User: The target is the EIIB type-1 domain of the Bacillus subtilis PTS system beta-glucoside-specific EIIBCA component.

Target sequence: MDYDKLSKDILQLVGGEENVQRVIHCMTRLRFNLHDNAKADRSQLEQLPGVMGTNISGEQFQIIIGNDVPKVYQAIVRHSNLSDEK

Starting minibinder: SPEIALEWGAQDISDMILIGVRSGKLTLGEARKKLAVLRRIVIKKNPKLKDFMDKVIALFERLAQ

Predicted structure:
Amino acid sequence: MDYDKLSKDILQLVGGEENVQRVIHCMTRLRFNLHDNAKADRSQLEQLPGVMGTNISGEQFQIIIGNDVPKVYQAIVRHSNLSDEK
Amino acid sequence: SPEIALEWGAQDISDMILIGVRSGKLTLGEARKKLAVLRRIVIKKNPKLKDFMDKVIALFERLAQ
């Protein structure tokens, strides 16, 4: 899996890095706090290779990745000015 | 918080079984049978986990659609 390409596509499709307040991950999911959830293109995100689905729970925008989520997360941090929140 | 940890835990279990289905390690029917058996065992050992196991199964079914 090309984590660099996937991370860049994810950032674009959640509305760009400027739309991201915060990103963390659990065992299987990326979990975004976005400024505007309406800017996220859920249909296109779900078509990306390596994305199994999306979900919005409360205000949190979630992308279901699976076992590779830590690698995708690190690629997102690597390609952005977002802080690594451990 | 303990409630958030349980919510994320239910999501994690559901997602991991779905990965087994999507990778071809499990059929959908095998995954459902495993979840039904697991639910029974877990609730017998700790009845407080009934709502947790029901949530795991509901999350799995929604994603498997």
């Amino acid at each position: 899996m090309d984590y660099d390409k996937l991370s860049k596509d994810i950032l674009q499709l959640v509305g760009g890095e400027e739309n991201v307040q915060r990103v963390i991950h659990c065992m299987t999911r990326l979990r975004f706090n976005l400024h505007d959830n309406a800017k996220a293109d859920r249909s296109q995100l779900e078509q990306l290779p390596g994305v199994m689905g999306t979900n919005i729970s409360g205000e949190q925008f979630q992308i279901i990745i699976g076992n590779d989520v830590p690698k995708v997360y690190q690629a997102i941090v690597r390609h952005s000015n977002l802080s690594d929140e451990k | 918080s303990p409630e958030i940890a349980l919510e994320w835990g239910a999501q994690d279990i559901s997602d991991m079984i779905l990965i087994g289905v999507r990778s071809g390690k499990l059929t959908l029917g095998e995954a459902r049978k495993k979840l039904a058996v697991l639910r029974r065992i877990v609730i017998k050992k700790n009845p407080k986990l009934k709502d947790f196991m029901d949530k795991v199964i509901a999350l799995f079914e929604r994603l498997a659609q």

All structures and outcomes here are computed predictions, not measurements. What happens with the binder swaps Trp8→Asp and Ile19→Glu?

Reply: Both sit in helix 1, where Trp8 rests against the target's Ile24, Cys26 and Arg31, and Ile19 against its Met52 and Gly66. The pair is predicted to be highly advantageous, and this design becomes the current lead. Asp8 forms a salt bridge with target Arg31, while Glu19 keeps the old contacts and adds a hydrogen bond to the backbone of target Asn67. Either polar interaction could explain the gain.

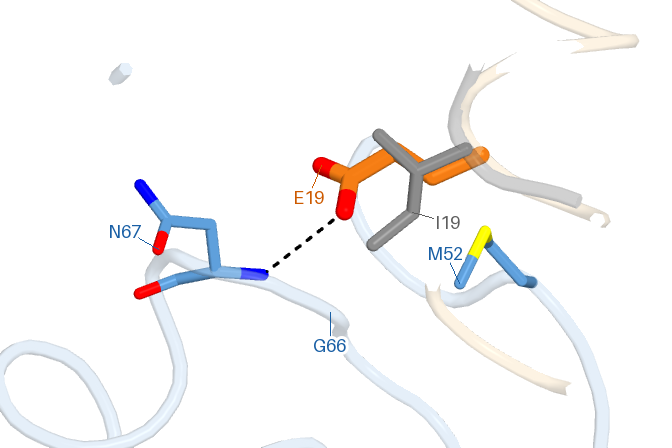
Ile19→Glu beside target Met52, Gly66 and Asn67, with the old side chain gray, the new one orange and target residues blue. Throughout, dashed lines are the polar contacts of just the one model drawn; the text follows the consensus of the predictions, so the two can differ.

User: What about Gln11→Glu with Glu19→Ile?

Reply: Gln11, in helix 1, touches target Arg29 and hydrogen-bonds to target Arg31, and Glu19 holds that backbone bond. The design scores far below the current lead. No reliable placement emerges for the binder, so contacts cannot explain the drop.

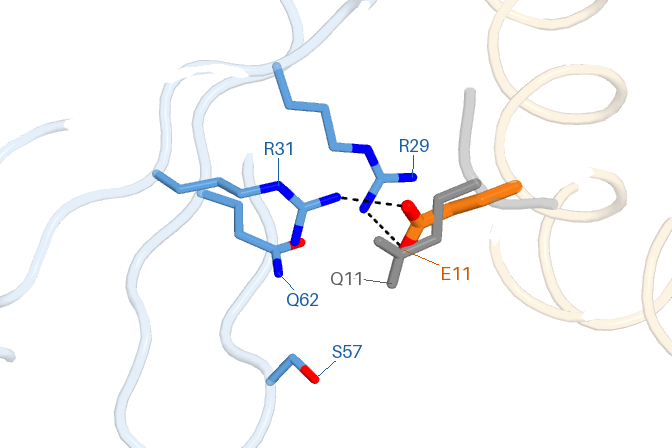
Gln11→Glu near target Arg29 and Arg31.

User: And Asp8→Trp, Glu19→Ile and Lys50→Ala?

Reply: Asp8 pairs with target Arg31 and Glu19 bonds to target Asn67, while Lys50 in helix 3 has no lasting target contact. The swaps are expected to hurt greatly. The binder shifts, with Trp8 against the target's Cys26 and Arg31 and Ile19 against its Gly66. This is nearly the starting sequence, so it probably just surrenders the earlier gain.

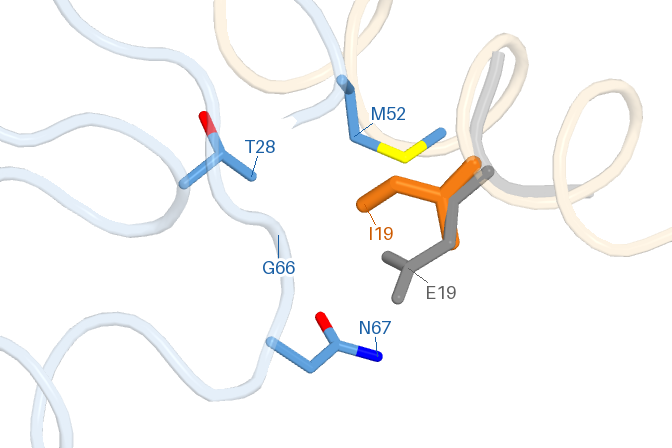
Glu19→Ile near target Met52, Gly66 and Asn67.

User: How do Asp8→Trp, Gln11→Glu and Asp12→Glu fare?

Reply: Asp8 and Gln11 both engage target Arg31. Asp12, also in helix 1, touches Cys26 and Met27 in a target loop and hydrogen-bonds to that loop's Thr28. The combination is predicted to be very damaging. The binder's position is uncertain, and no single swap can be blamed.

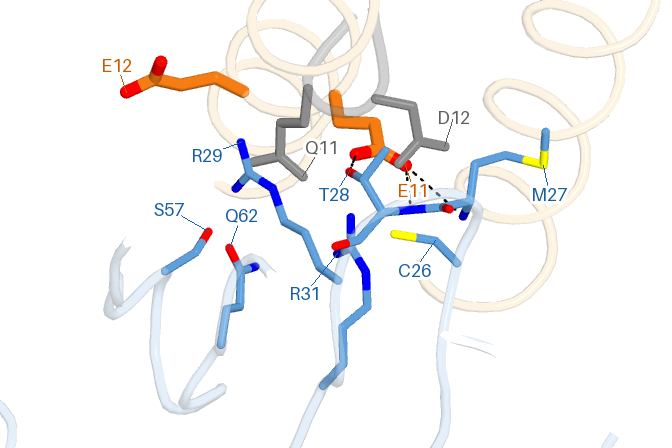
Gln11→Glu and Asp12→Glu near target Cys26, Met27, Thr28, Arg29 and Arg31.

User: What of Gln11→Glu, Met16→Ile and Ala58→Glu?

Reply: Gln11 meets the target's Arg29 and Arg31, Met16 in helix 1 touches its Met27, and Ala58 in helix 3 has no regular partner. This scores far below the current lead. Ile16 still touches target Met27, and Glu58 finds no partner. Glu11 forms salt bridges with both arginines, but Asp8 loses its own, and Asp12 loses its bond to target Thr28. The acids at 8 and 11 may be competing for target Arg31.

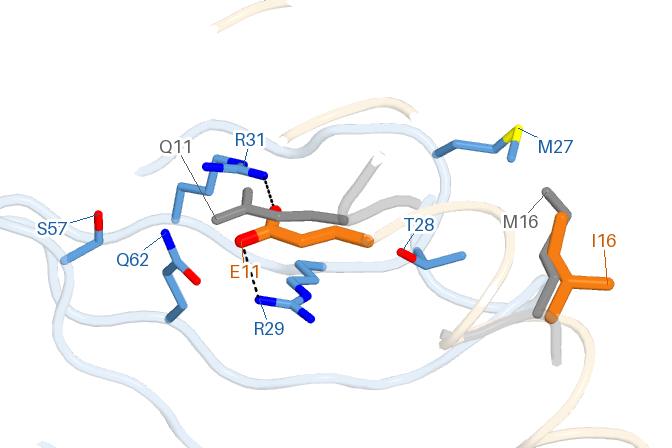
Gln11→Glu and Met16→Ile near target Met27, Arg29 and Arg31.

User: Suppose the swaps are Asp8→Glu, Leu18→Met and Arg22→Leu.

Reply: Asp8 pairs with target Arg31. Further along helix 1, Leu18 and Arg22 lie against target Met52, with Arg22 also bonding to its backbone. The set is predicted to be very harmful, and leaves no dependable model of the complex. Leucine's side chain cannot make that hydrogen bond, which is one possible cause.

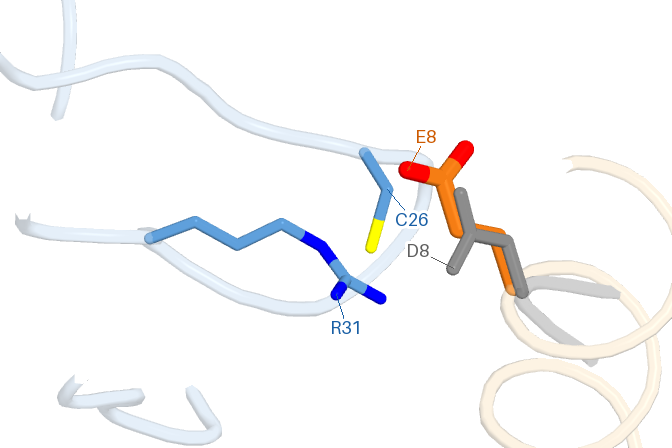
Asp8→Glu near target Cys26 and Arg31.

User: What about Gln11→Glu, Glu19→Ile and Arg62→Lys?

Reply: Gln11 meets the target's Arg29 and Arg31, and Glu19 its Met52, Gly66 and Asn67. Arg62 in helix 3 pairs with target Glu46 and bonds to the backbone of target Thr54, despite the nearby positive charge of target Arg42. These swaps are expected to hurt badly. The binder shifts, and Glu11 bridges to target Arg29 and Arg31 while Asp8 again loses its salt bridge. Ile19 keeps only target Met52, and Lys62 merely grazes the surface. The lost polar contacts plausibly outweigh the new ones.

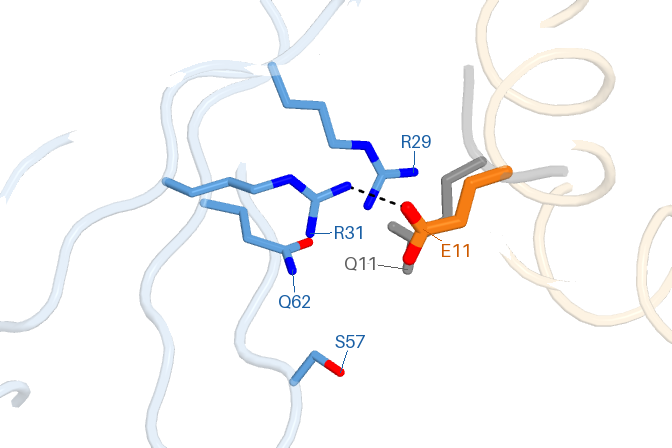
Gln11→Glu near target Arg29, Arg31, Ser57 and Gln62.

User: And Asp8→Trp, Gln11→Glu and Leu28→Lys?

Reply: Asp8 pairs with target Arg31, Gln11 meets target Arg29 and Arg31, and Leu28 in helix 2 makes no consistent target contact. The design scores far above the current lead and replaces it. Trp8 covers the target's Ile24, Cys26 and Arg31, and Glu11 bridges to both arginines. An aromatic neighbor may suit Glu11 better than a rival acid does. Lys28 stays off the interface but could still contribute, since the earlier design with Trp8 and Glu11, which had Leu28 and Glu12, fared poorly.

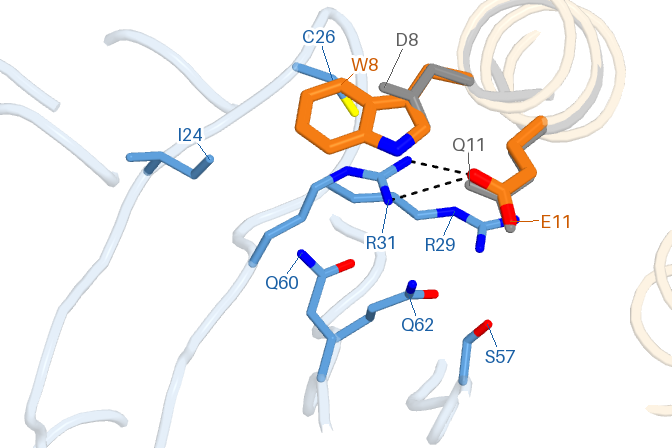
Gln11→Glu and Asp8→Trp near target Ile24, Cys26, Arg29 and Arg31.

User: From there, what do Trp8→Arg, Glu19→Leu and Leu63→Ser do?

Reply: Trp8 covers that patch, Glu19 bonds to target Asn67, and Leu63 in helix 3 touches target Gly53. The change is predicted to be damaging. Arg8 puts positive charge against target Arg31, Leu19 touches only target Met52, and Ser63 hardly reaches the surface. Binder Arg62 also loses its salt bridge and backbone bond. Repulsion and reduced packing may both contribute.

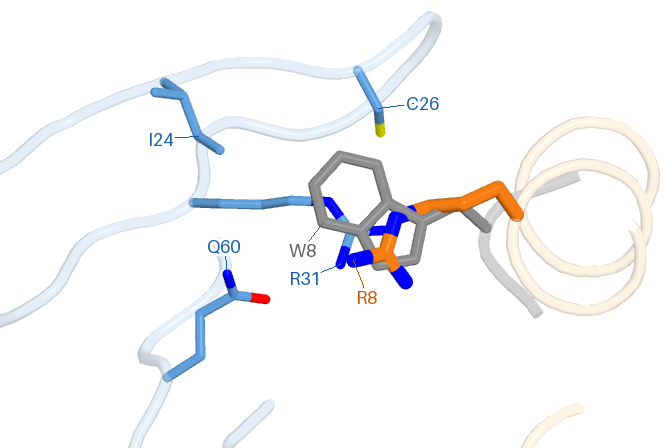
Trp8→Arg near target Ile24, Cys26 and Arg31.

User: How about Asp15→Glu with Leu63→Thr?

Reply: Asp15, midway along helix 1, hydrogen-bonds to the target's Thr28, pairs with its Arg29 and touches its Ile64. Leu63 lies on target Gly53. The design scores far below the current lead, with no settled binding position. Glutamate keeps the charge but may be too long for this site, though the swap at 63 could also be responsible.

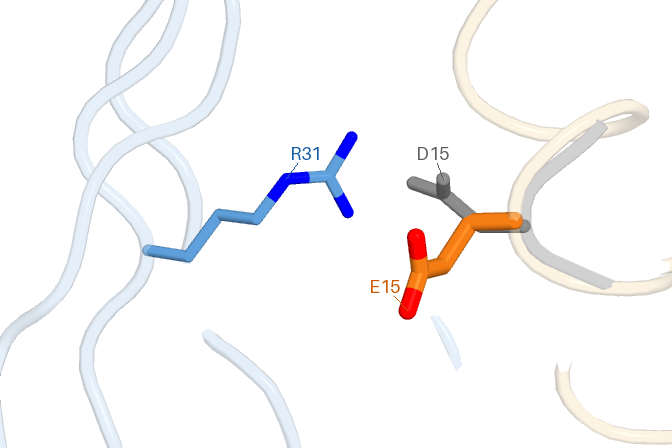
Asp15→Glu with target Arg31, the old binder overlaid on the new pose.

User: What about Glu11→Trp, Asp15→Thr and Arg22→Tyr?

Reply: Glu11 pairs with the target's Arg29 and Arg31, Asp15 also pairs with its Arg29, and Arg22 leans on its Met52. These swaps are predicted to be very harmful. The modelled complex is too uncertain to read, but removing both acids that face the arginines is a plausible cause.

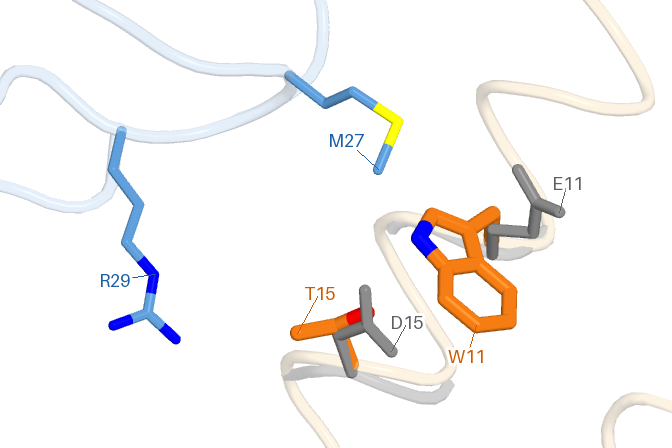
Asp15→Thr and Glu11→Trp with target Met27 and Arg29, the old binder overlaid on the new pose.

User: And Asp15→Thr, Glu19→Ile and Leu59→Gln?

Reply: Asp15 holds the target's Thr28 and Arg29, Glu19 bonds to its Asn67, and Leu59 in helix 3 touches its Asn55 and Ile64. This is expected to hurt. Thr15 and Gln59 both hydrogen-bond to target Arg29, and Ile19 touches only target Met52. Neutral hydrogen bonds may not replace the salt bridge at 15, and binder Arg62 also loses its links to target Glu46 and Thr54.

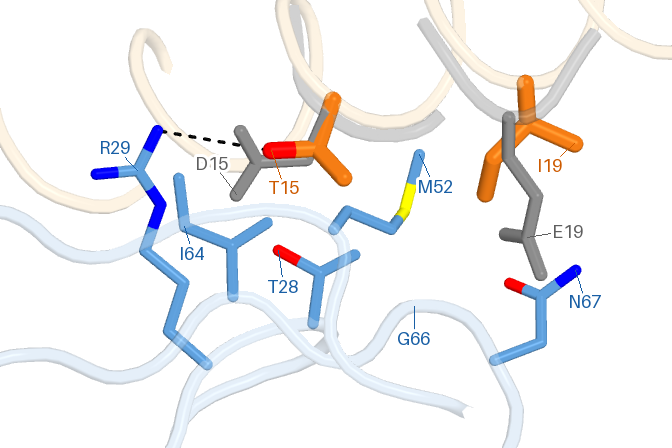
Asp15→Thr and Glu19→Ile near target Thr28, Arg29, Met52 and Ile64.

User: What happens with Trp8→Asp and Glu11→Asp?

Reply: Trp8 covers the target's Ile24, Cys26 and Arg31, and Glu11 spans its Arg29 and Arg31. The pair scores far below the current lead. The binder docks differently, with both aspartates pairing with target Arg31. Asp8 also bonds to target Ser57 and Gln62, and Asp11 to target Met27 and Thr28. These new bonds apparently do not make up for the lost aromatic packing and altered fit.

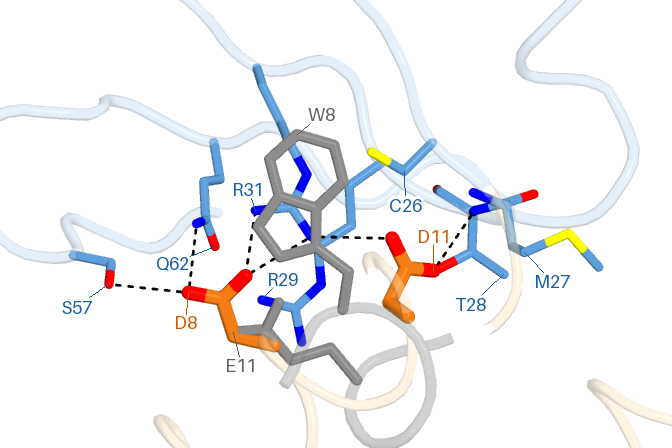
Glu11→Asp and Trp8→Asp near target Met27, Thr28, Arg29 and Arg31.

User: How do Glu11→His, Met16→Trp and Glu19→Tyr fare?

Reply: Glu11 bridges the target arginines, Met16 only brushes target Thr28, and Glu19 bonds to target Asn67. The set is predicted to be tolerated, scoring about level, so the current lead stays. His11 touches target Arg29 and hydrogen-bonds to target Arg31, and Tyr19 rests on target Met52. Trp16 lies over the target's Met27 and Thr28 and bonds to its Asn67, perhaps offsetting the lost salt bridges.

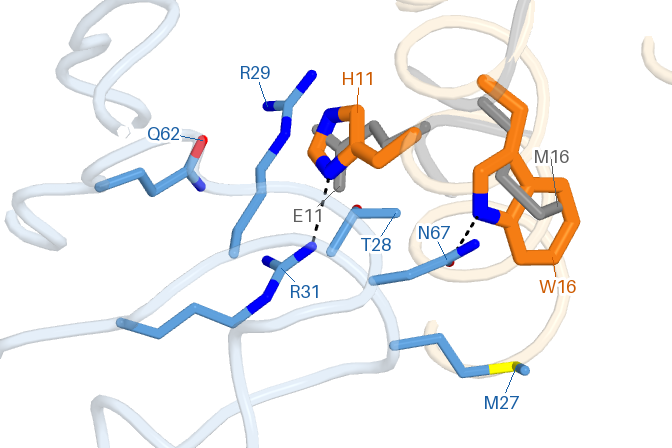
Glu11→His and Met16→Trp near target Met27, Thr28, Arg29, Arg31 and Asn67.

User: What of Asp15→Thr, Glu19→Ile and Arg62→Lys?

Reply: Asp15 pairs with target Arg29, Glu19 bonds to target Asn67, and Arg62 links to target Glu46 and Thr54. The swaps are expected to hurt severely, and the binder cannot be placed with confidence. Weakening polar contacts on helices 1 and 3 together may be the reason.

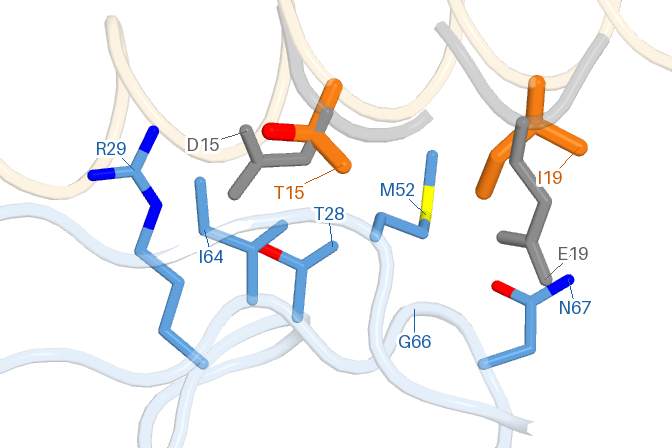
Asp15→Thr and Glu19→Ile near target Thr28, Arg29, Met52 and Asn67.

User: And Glu11→Asp with Glu19→Ile?

Reply: Glu11 pairs with the target's Arg29 and Arg31, and Glu19 meets its Met52, Gly66 and Asn67. This is predicted to be very damaging. Asp11 keeps the salt bridges and Ile19 touches target Met52, but binder Asp15 loses its packing against target Arg29 and Ile64, and binder Arg22 leaves target Met52. The shorter acid may reach the arginines at the expense of the fit further along the helix.

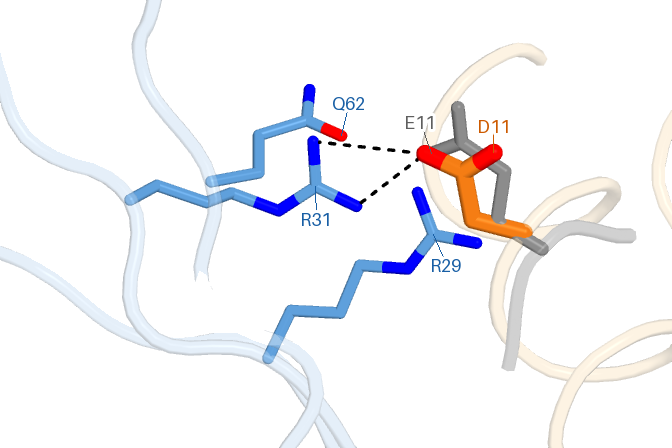
Glu11→Asp near target Arg29, Arg31 and Gln62.

User: What about Asp12→Glu, Glu19→Ile and Ala36→Lys?

Reply: Asp12 touches the target's Cys26 and Met27 and bonds to its Thr28, Glu19 bonds to its Asn67, and Ala36 in helix 2 has no lasting target contact. The design scores slightly above the current lead and takes its place. Glu12 keeps the packing but bonds to the backbone of target Met27 instead. Ile19 touches only target Met52, and Lys36 stays off the interface. The contacts do not clearly explain this small gain, though they suggest the bond from Glu19 is dispensable here.

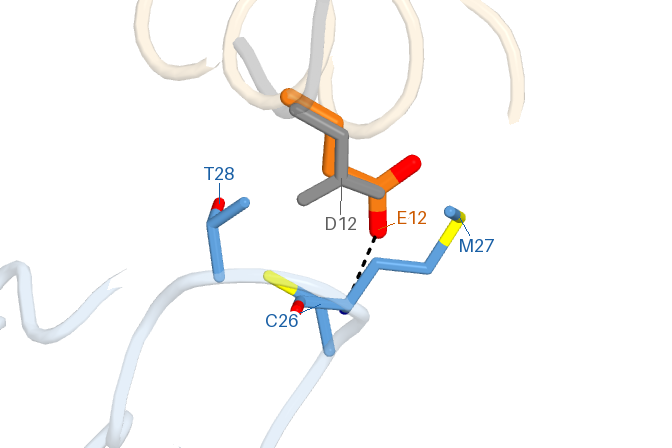
Asp12→Glu near target Cys26, Met27 and Thr28.

User: How do Asp15→Phe, Arg22→Tyr and Arg62→Ser fare?

Reply: Asp15 sits among the target's Thr28, Arg29 and Ile64, Arg22 bonds to its Met52 backbone, and Arg62 links to its Glu46 and Thr54. The design scores far below the current lead and has no trustworthy docking position. Losing these polar contacts together is a likely cause, and phenylalanine may also crowd its site.

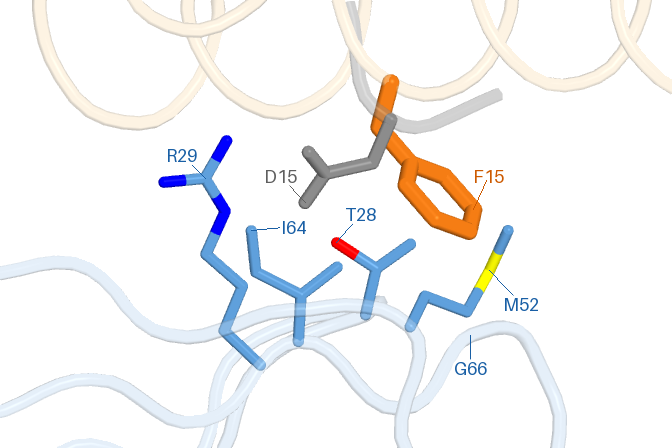
Asp15→Phe near target Thr28, Arg29 and Ile64.

User: Which design is best overall?

Reply: The current lead, which carries Gln11→Glu, Asp12→Glu, Leu28→Lys and Ala36→Lys, with Trp8 and Ile19 restored. It scores far above the start, and its interface is confidently predicted.

Final sequence: SPEIALEWGAEEISDMILIGVRSGKLTKGEARKKLKVLRRIVIKKNPKLKDFMDKVIALFERLAQ

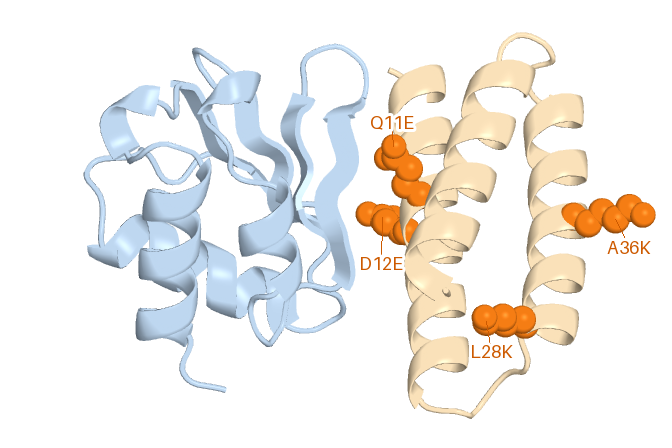
The whole final complex, with the target pale blue, the binder pale orange and side chains that differ from the start as orange spheres.

User: What does this target want from a binder?

Reply: The predictions favor a helix that presents well-placed acids to the target's Arg29 and Arg31. Binder Glu11 reaches both, ideally beside Trp8, which covers the target's Ile24, Cys26 and Arg31. Binder Asp15 supplies a short acid for target Thr28 and Arg29. Every design replacing it scores lower, though always with other swaps present. An acid at binder position 12 hydrogen-bonds to the target loop around Met27, with the better length apparently depending on context.

Further along, binder Leu18, Ile19, Arg22 and Leu63 surround target Met52, and position 19 can also accommodate glutamate or tyrosine in some backgrounds. In helix 3, the favored designs keep a hydrophobic Leu59 against target Asn55 and Ile64, and Arg62 reaching target Glu46 and Thr54. The binder's lysines at 28 and 36 accompany gains, but their own effect is unknown.

The predictions disfavor designs with acids at both 8 and 11, a positive charge at 8, the shorter aspartate at 11, or replacements for binder Asp15, Arg22, Arg62 or Leu63. Because the swaps come in groups, these are tendencies and not isolated effects.